Tuning a nanobody against an eL8/eL30 family protein

The target is a ribosomal protein eL8/eL30/eS12/Gadd45 domain-containing protein from Halolactibacillus alkaliphilus: MSNEQKILNLVGLATRARCAVFGEDQILKTIRNKEAKLVLLASDIGANTGKTLTDKSIYYGIPCRTFVEEAQLSQAVGKSRRVAVAITDAGFAKKMLSLLD

The starting binder is a nanobody, numbered sequentially along its chain: QVQLVESGGGPVEAGGSLRLSCAASGRTSGINYMAWFRQAPGKEREFLSVLSWSDGSTSIADSVKGRFTMSRDPAKITVYLQMNGLKPEDTAVYYCAAYLGRYLSGRGYKIQTPDWGQGTQVTVSS

Modelled complex:
């Protein structure tokens, strides 16, 4: 199993555990209030949204990474048009980072 | 592909001041942000401050707001951390980080991992 697939499985688990936040505005809120522990971006995220989320993550000291395309991210969480996710659980975030880094 | 060298650390008495420097070299044209972190023994690395390279604006962590300020010299591709009112709890290795805020479109992904310096030790005695 590839690291990408392992991360996608973890995102699915985090989503079912209510430890994943979607939508640019909601993700930005979790970054500002430091609930976000990791921000994941689809590799095909739009430039403006990608820059906004990356910049805000850096500004608040939140790890931010890109990985799979939107279609793969959406499929892993059973949704559509998901280009980004904030992980709000430190345990999930730590595991995902170990696979990304 | 960016090399970062921190300097300016050392022993200092409580209440004293230090100015840390971090000079970037190599392929520096891609830098969007530079930041300061610190790591005390047995603790996780703590975010302190970040500077946006495009406009020089800064953000600073609440834990050090009012005591630490960040600045830059864009000609030297260098950032500074001015540390005032130092306390024994500020004792740590201080790290500089540089962010290349890039991501790929299409079928791949890019990890947004900063480049790190080797760190400079700050030791605050009472």
């Amino acid at each position: 199993m590839s690291n990408e697939q392992k991360i996608l499985n973890l995102v699915g688990l985090a989503t079912r555990a209510r430890c994943a936040v979607f939508g640019e505005d909601q993700i930005l809120k979790t970054i500002r209030n430091k609930e976000a522990k990791l921000v994941l971006l689809a590799s095909d995220i739009g430039a403006n949204t990608g820059k906004t989320l990356t910049d805000k993550s850096i500004y608040y000291g939140i790890p931010c990474r890109t990985f799979v395309e939107e279609a793969q991210l959406s499929q892993a969480v059973g949704k559509s048009r998901r280009v980004a996710v904030a992980i709000t659980d430190a345990g999930f975030a730590k595991k995902m980072l170990s696979l990304l880094d | 592909q960016v090399q970062l060298v921190e300097s300016g650390g050392g022993p200092v008495e409580a209440g004293g001041s230090l100015r840390l420097s971090c000079a970037a070299s190599g392929r520096t044209s891609g830098i969007n942000y530079m930041a300061w972190f610190r790591q005390a023994p047995g603790k996780e690395r703590e975010f302190l401050s970040v500077l946006s390279w495009s406009d020089g604006s800064t953000s600073i962590a609440d834990s050090v707001k009012g005591r630490f300020t960040m600045s830059r010299d864009p000609a030297k591709i260098t950032v500074y951390l001015q540390m005032n009112g130092l306390k024994p709890e500020d004792t740590a290795v201080y790290y500089c980080a540089a962010y290349l805020g890039r991501y790929l479109s299409g079928r791949g992904y890019k990890i947004q991992t900063p480049d790190w310096g080797q760190g400079t030790q700050v030791t605050v005695s009472s």

The site centers on a target helix carrying Thr54, Asp55, Ile58 and Tyr59, beside a strand carrying Arg65 and Thr66. The nanobody meets it with all three CDR loops and some framework. Every structure and every effect on binding here is a computational prediction, with nothing measured. Each candidate is compared with the working design, the best one so far.

The first candidate changes tyrosine 33 to glutamate in CDR1, where the tyrosine hydrogen bonds to target Asp55 and rests against it and Ile58. It is a poorer predicted binder, with no reliable placement on the target. Glutamate likely fails both neighbors, repelling the aspartate and offering the isoleucine little nonpolar surface.

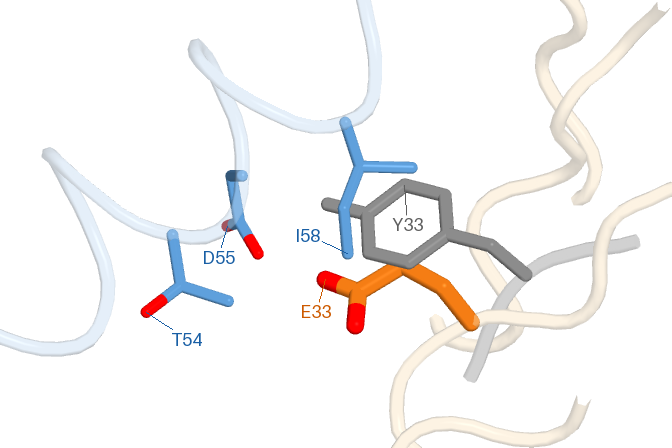
Tyrosine 33 to glutamate near Thr54, Asp55 and Ile58, with the old side chain gray, the new one orange and target residues blue. Throughout, dashed lines are the polar contacts of just the one model drawn; the text goes by what most predictions agree on, which may be fewer bonds.

Next come serine 59 to glycine in CDR2 and tyrosine 99 to threonine in CDR3. The serine lies against target Tyr59 and the tyrosine against target Ile58. The pair is computed to be unfavorable, and the binding position becomes uncertain. Both side chains shrink, which may leave the helix poorly covered.

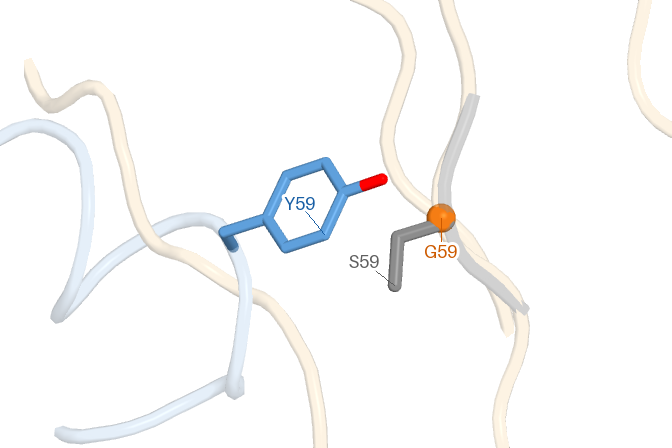
Serine 59 to glycine beside target Tyr59.

Another candidate combines threonine 58 to leucine with tyrosine 99 to phenylalanine. The CDR2 threonine's backbone hydrogen bonds to target Tyr59, while the tyrosine covers target Ile58. Predicted binding is poorer, and no clear arrangement emerges. Phenylalanine keeps the ring, so the missing hydroxyl or the altered CDR2 could be responsible.

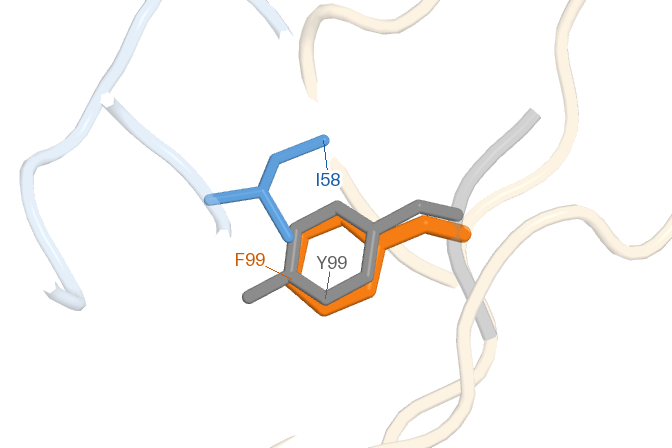
Tyrosine 99 to phenylalanine beside target Ile58.

In CDR3, tyrosine 99 to leucine joins leucine 104 to phenylalanine and threonine 113 to valine. Besides the tyrosine's contact with target Ile58, the threonine grazes target Arg65 and Asp101, and the leucine has no regular partner. The set is computed to be unfavorable and cannot be placed with confidence. Position 99, the only firm contact changed, is a plausible suspect.

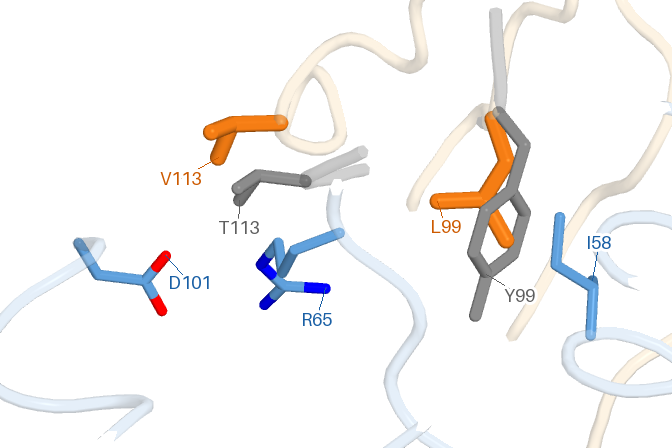
Threonine 113 to valine and tyrosine 99 to leucine, with target Ile58, Arg65 and Asp101.

Leucine 104 to tyrosine changes that partnerless CDR3 residue alone. This is a much better predicted binder and becomes the working design. The new tyrosine has no consistent contact either, but the nanobody repositions. Its Ser57 now hydrogen bonds to target Tyr59, and its Tyr103 lies on target Thr54 and bonds to Asp55, while its Tyr33 loses the bond to Asp55. The benefit appears indirect, perhaps through the shape of CDR3.

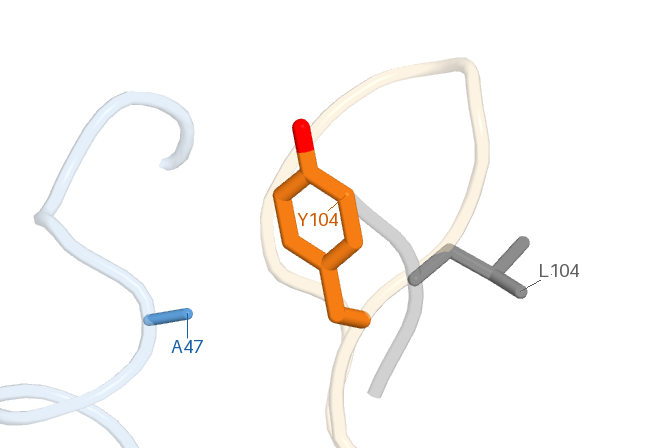
Leucine 104 to tyrosine near target Ala47.

With Tyr104 carried forward, tyrosine 99 to phenylalanine is paired with lysine 110 to alanine. The tyrosine still meets target Ile58, and the CDR3 lysine only brushes target Thr66. The result is a much poorer predicted binder with no dependable position. Such light changes to the contacts do not explain so large a drop.

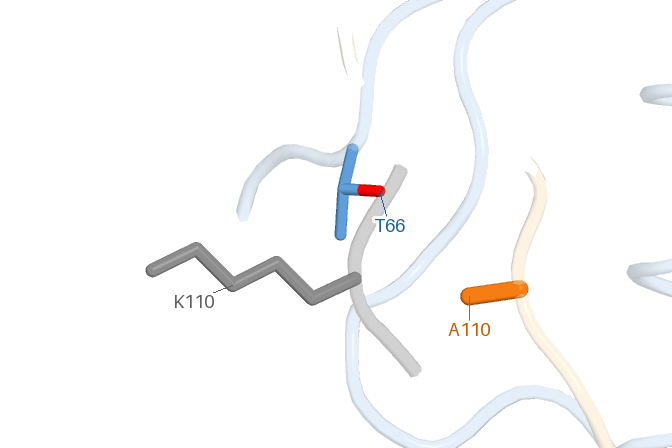
Lysine 110 to alanine near target Thr66.

Tyrosine 33 to asparagine and serine 59 to phenylalanine follow. The tyrosine spans target Asp55, Ile58 and Tyr59, and the serine touches that Tyr59 and hydrogen bonds to its backbone. Together they are computed to be strongly unfavorable, leaving the complex unresolved. Asparagine probably covers too little, and phenylalanine may crowd a spot suited to a small hydroxyl.

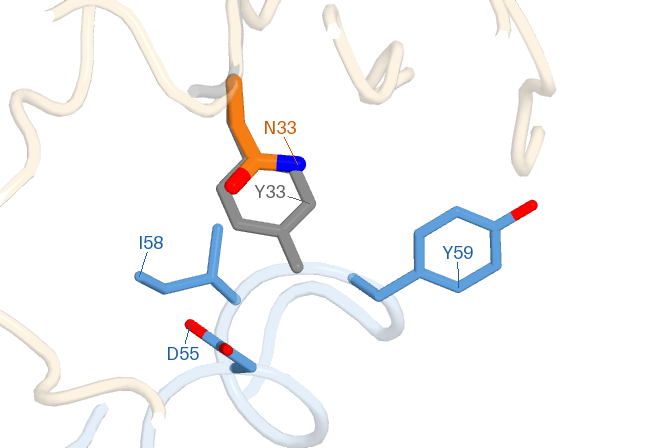
Tyrosine 33 to asparagine, with target Asp55, Ile58 and Tyr59.

The next mutations are tyrosine 103 to isoleucine and tyrosine 109 to threonine, both in CDR3. Tyr103 covers target Lys51, Thr54 and Asp55, bonding to the last. Tyr109 nestles against target Leu41, Ile45 and Gly50, with hydrogen bonds to Thr54 and the backbone at Ser43, Gly50 and Lys51. Predicted binding is far poorer. The nanobody moves, the replacements merely skim target Thr54 and Thr66 respectively, and binder Ile111 leaves Thr54. Neither shorter side chain seems able to match tyrosine's reach.

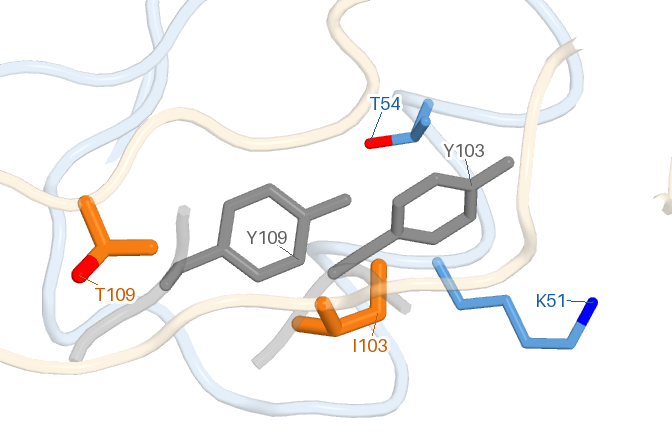
Tyrosine 109 to threonine and tyrosine 103 to isoleucine, with target Lys51 and Thr54.

Glycine 101 to arginine, serine 105 to glycine and arginine 107 to glutamine alter CDR3 residues with no lasting target contact. The combination is computed to be highly unfavorable. Among them only Gly105 reaches the target, grazing Ala47, and the binder shifts so that its Tyr103 loses target Lys51, Thr54 and Asp55. A change in loop shape is a possible cause.

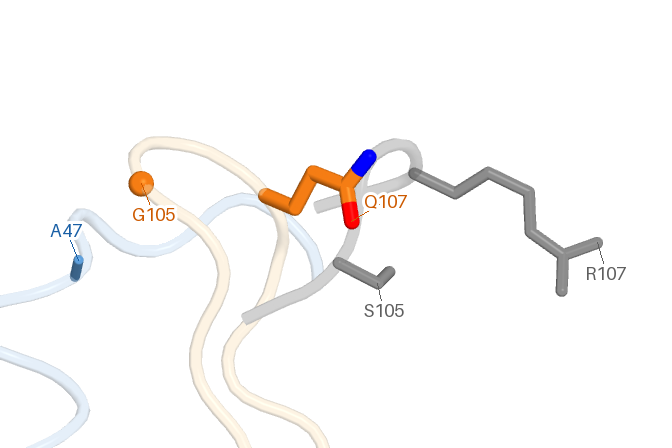
Serine 105 to glycine and arginine 107 to glutamine, near target Ala47.

Tyrosine 99 to phenylalanine now accompanies tyrosine 109 to arginine. The former tyrosine touches target Ile58, and the latter makes its hydrogen bonds and packing around target Gly50. This candidate is a far poorer predicted binder and finds no settled position. A flexible, charged arginine likely fits badly among nonpolar residues and near target Lys51, though its effect is not isolated.

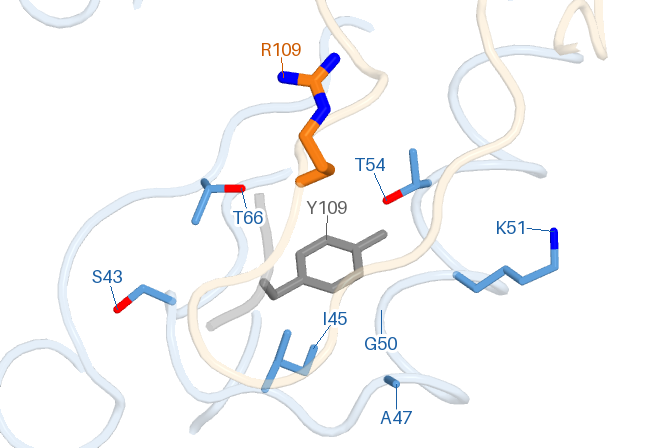
Tyrosine 109 to arginine, with target residues including Ile45, Gly50, Lys51 and Thr54.

Then come serine 57 to valine, tyrosine 99 to leucine and isoleucine 111 to leucine. The original residues respectively hydrogen bond to target Tyr59, cover target Ile58, and sit against target Thr54, Cys64 and Arg65. The trio is computed to be very unfavorable, and its placement is unclear. Valine cannot make the serine's hydrogen bond, and either leucine may fit less well.

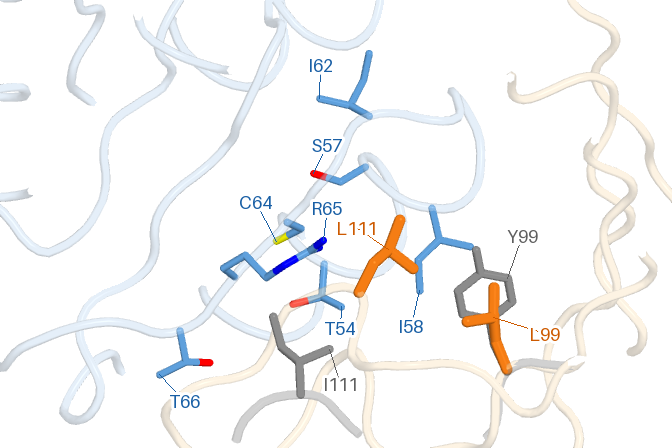
Isoleucine 111 to leucine and tyrosine 99 to leucine, with target residues including Thr54, Ile58, Cys64 and Arg65.

Serine 105 to glycine and arginine 107 to glutamine return, this time with lysine 110 to proline. Only the lysine has any regular contact, a light one with target Thr66. This is a better predicted binder, and all three mutations enter the working design. In a shifted arrangement, Pro110 lies on target Thr54, Asp55 and Ile58, Gln107 bonds to target Asn48 and rests on Lys51, and Gly105 brushes target Ala47. Binder Tyr103 loses its contacts on the helix, but binder Tyr33 regains its bond to Asp55, and binder Gln112 engages Thr54 and Cys64. Proline may brace the loop while supplying nonpolar surface, although the credit belongs to the combination.

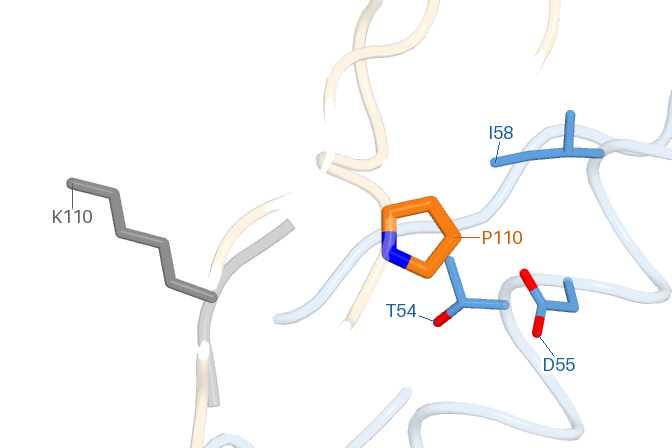
Lysine 110 to proline, with target Thr54, Asp55 and Ile58.

On this background, a candidate carries tyrosine 33 to arginine, tyrosine 99 to phenylalanine and tyrosine 104 to isoleucine. Tyr33 meets target Asp55 and Ile58, Tyr99 meets Ile58, and Tyr104 now touches target Ala47 and bonds to the backbone of Ile45. It is a much poorer predicted binder, with no trustworthy arrangement. Any of the lost tyrosines could account for that.

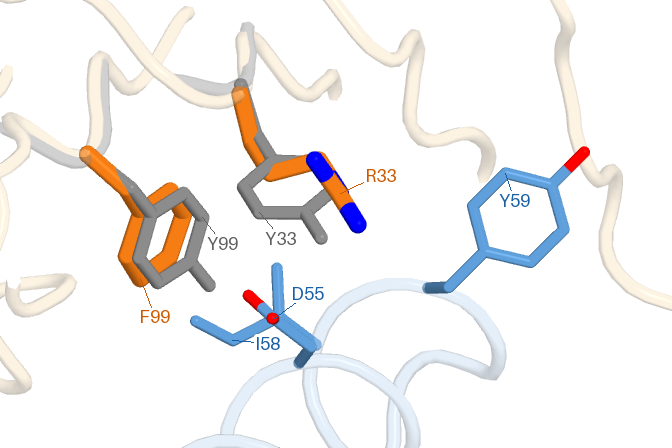
Tyrosine 33 to arginine and tyrosine 99 to phenylalanine, with target Asp55, Ile58 and Tyr59.

Serine 59 to aspartate and tyrosine 104 to phenylalanine replace residues that hydrogen bond to the target backbone, at Tyr59 and Ile45 respectively. The pair is computed to be strongly unfavorable, and the binding position is again in doubt. Both mutations remove a hydroxyl, so a plausible reading is that backbone carbonyls lose their hydrogen bond donors.

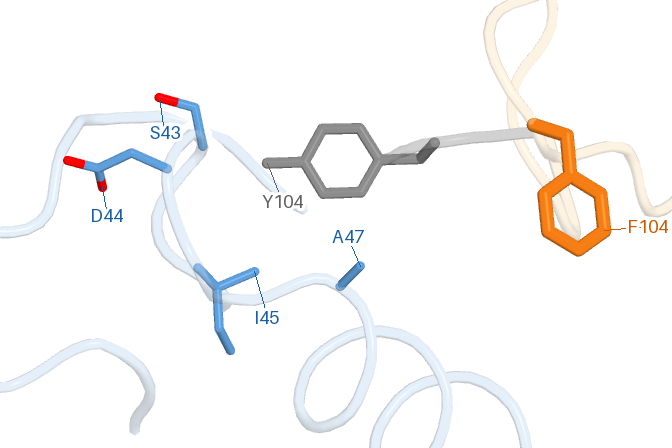
Tyrosine 104 to phenylalanine, with target Ser43, Asp44, Ile45 and Ala47.

Threonine 58 to alanine, on its own, changes a residue whose backbone bonds to target Tyr59. The mutation is computed to be unfavorable, and the alanine only just reaches that tyrosine. Since the original bond comes from the backbone, threonine's branched side chain may help by holding CDR2 in shape, which would also fit the earlier leucine candidate.

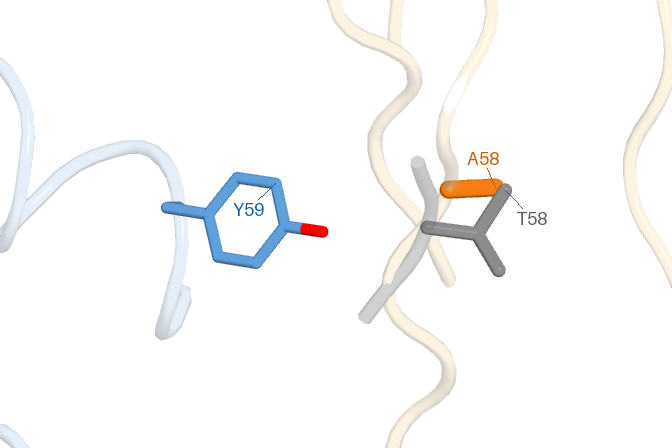
Threonine 58 to alanine beside target Tyr59.

Tyrosine 33 to arginine reappears with isoleucine 111 to alanine. The tyrosine holds target Asp55 and Ile58, while the isoleucine now only skims Ile58. Predicted binding is far poorer, even though Arg33 forms a salt bridge with Asp55 and still touches Ile58. As the nanobody moves, Ala111 grazes target Arg65 and Thr66, and binder Tyr109 meets Thr66. Framework Phe47 trades target Tyr60 for Ile58 and Tyr59, and framework Glu44 loses its salt bridge to target Lys94. The new charge pair apparently cannot repay the rearrangement.

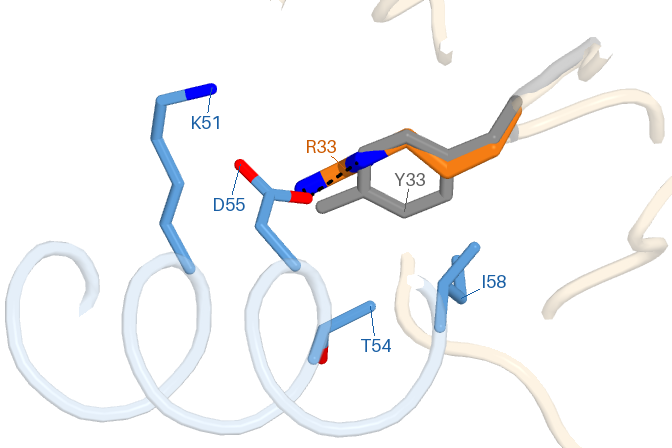
Tyrosine 33 to arginine, with target Lys51, Thr54, Asp55 and Ile58.

Isoleucine 111 to alanine is also paired with glycine 108 to aspartate. The isoleucine brushes target Ile58, and the glycine's backbone bonds to target Lys51. This is a better predicted binder and becomes the working design. Both contacts persist and binder Gln112 loses its bond to target Thr54, so the contacts do not explain the gain. Aspartate may complement the lysine's charge, but no salt bridge appears. That Ala111 is tolerated here suggests Arg33 was the previous candidate's problem.

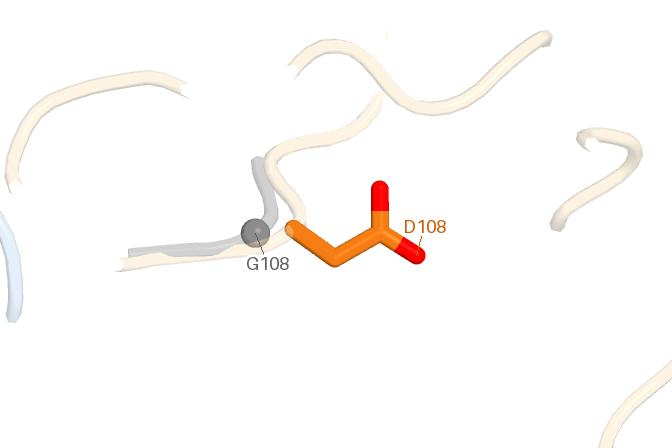
Glycine 108 to aspartate.

This is the best design overall, a far better predicted binder than the start, with a confidently modelled interface. It carries Tyr104, Gly105, Gln107, Asp108, Pro110 and Ala111, all in CDR3: QVQLVESGGGPVEAGGSLRLSCAASGRTSGINYMAWFRQAPGKEREFLSVLSWSDGSTSIADSVKGRFTMSRDPAKITVYLQMNGLKPEDTAVYYCAAYLGRYYGGQDYPAQTPDWGQGTQVTVSS

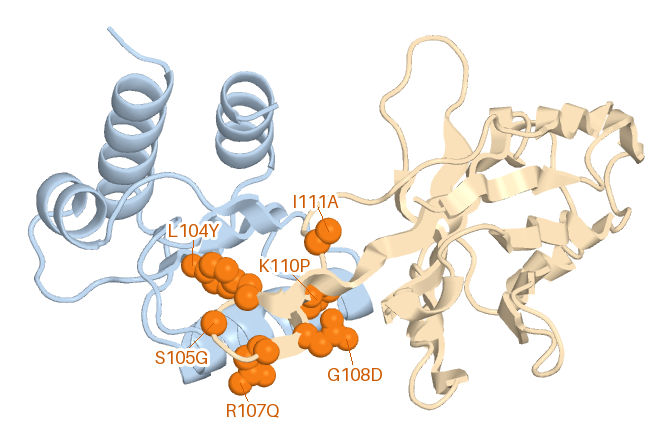
The final complex, with the target pale blue, the binder pale orange and side chains that differ from the start as orange spheres.

The predictions favor covering the target's helix with rings and small polar groups. At target Asp55 and Ile58, they favor binder Tyr33 and Tyr99, joined by Pro110. Every candidate replacing either tyrosine fares worse, though Tyr99 is never changed alone. Around target Tyr59, they favor keeping the small hydroxyl-bearing residues Ser57, Thr58 and Ser59, with Val50 and Ser52 packing alongside.

Toward the helix's start, the favored binder has Gln107 at target Asn48, Asp108 by Lys51, and Tyr109 across Gly50, Lys51 and Thr54. Its Gln112 hydrogen bonds to the target strand at Thr66, and its framework Glu44 and Asp62 pair with target Lys94 and Lys34. Tyrosine is also favored at binder position 104, despite having no firm contact in the final model. The predictions argue against charge at binder position 33, shrinking the interface tyrosines, and stripping hydroxyls from CDR2. They also caution against treating CDR3 residues away from the target as free to change, since these can move the whole binder.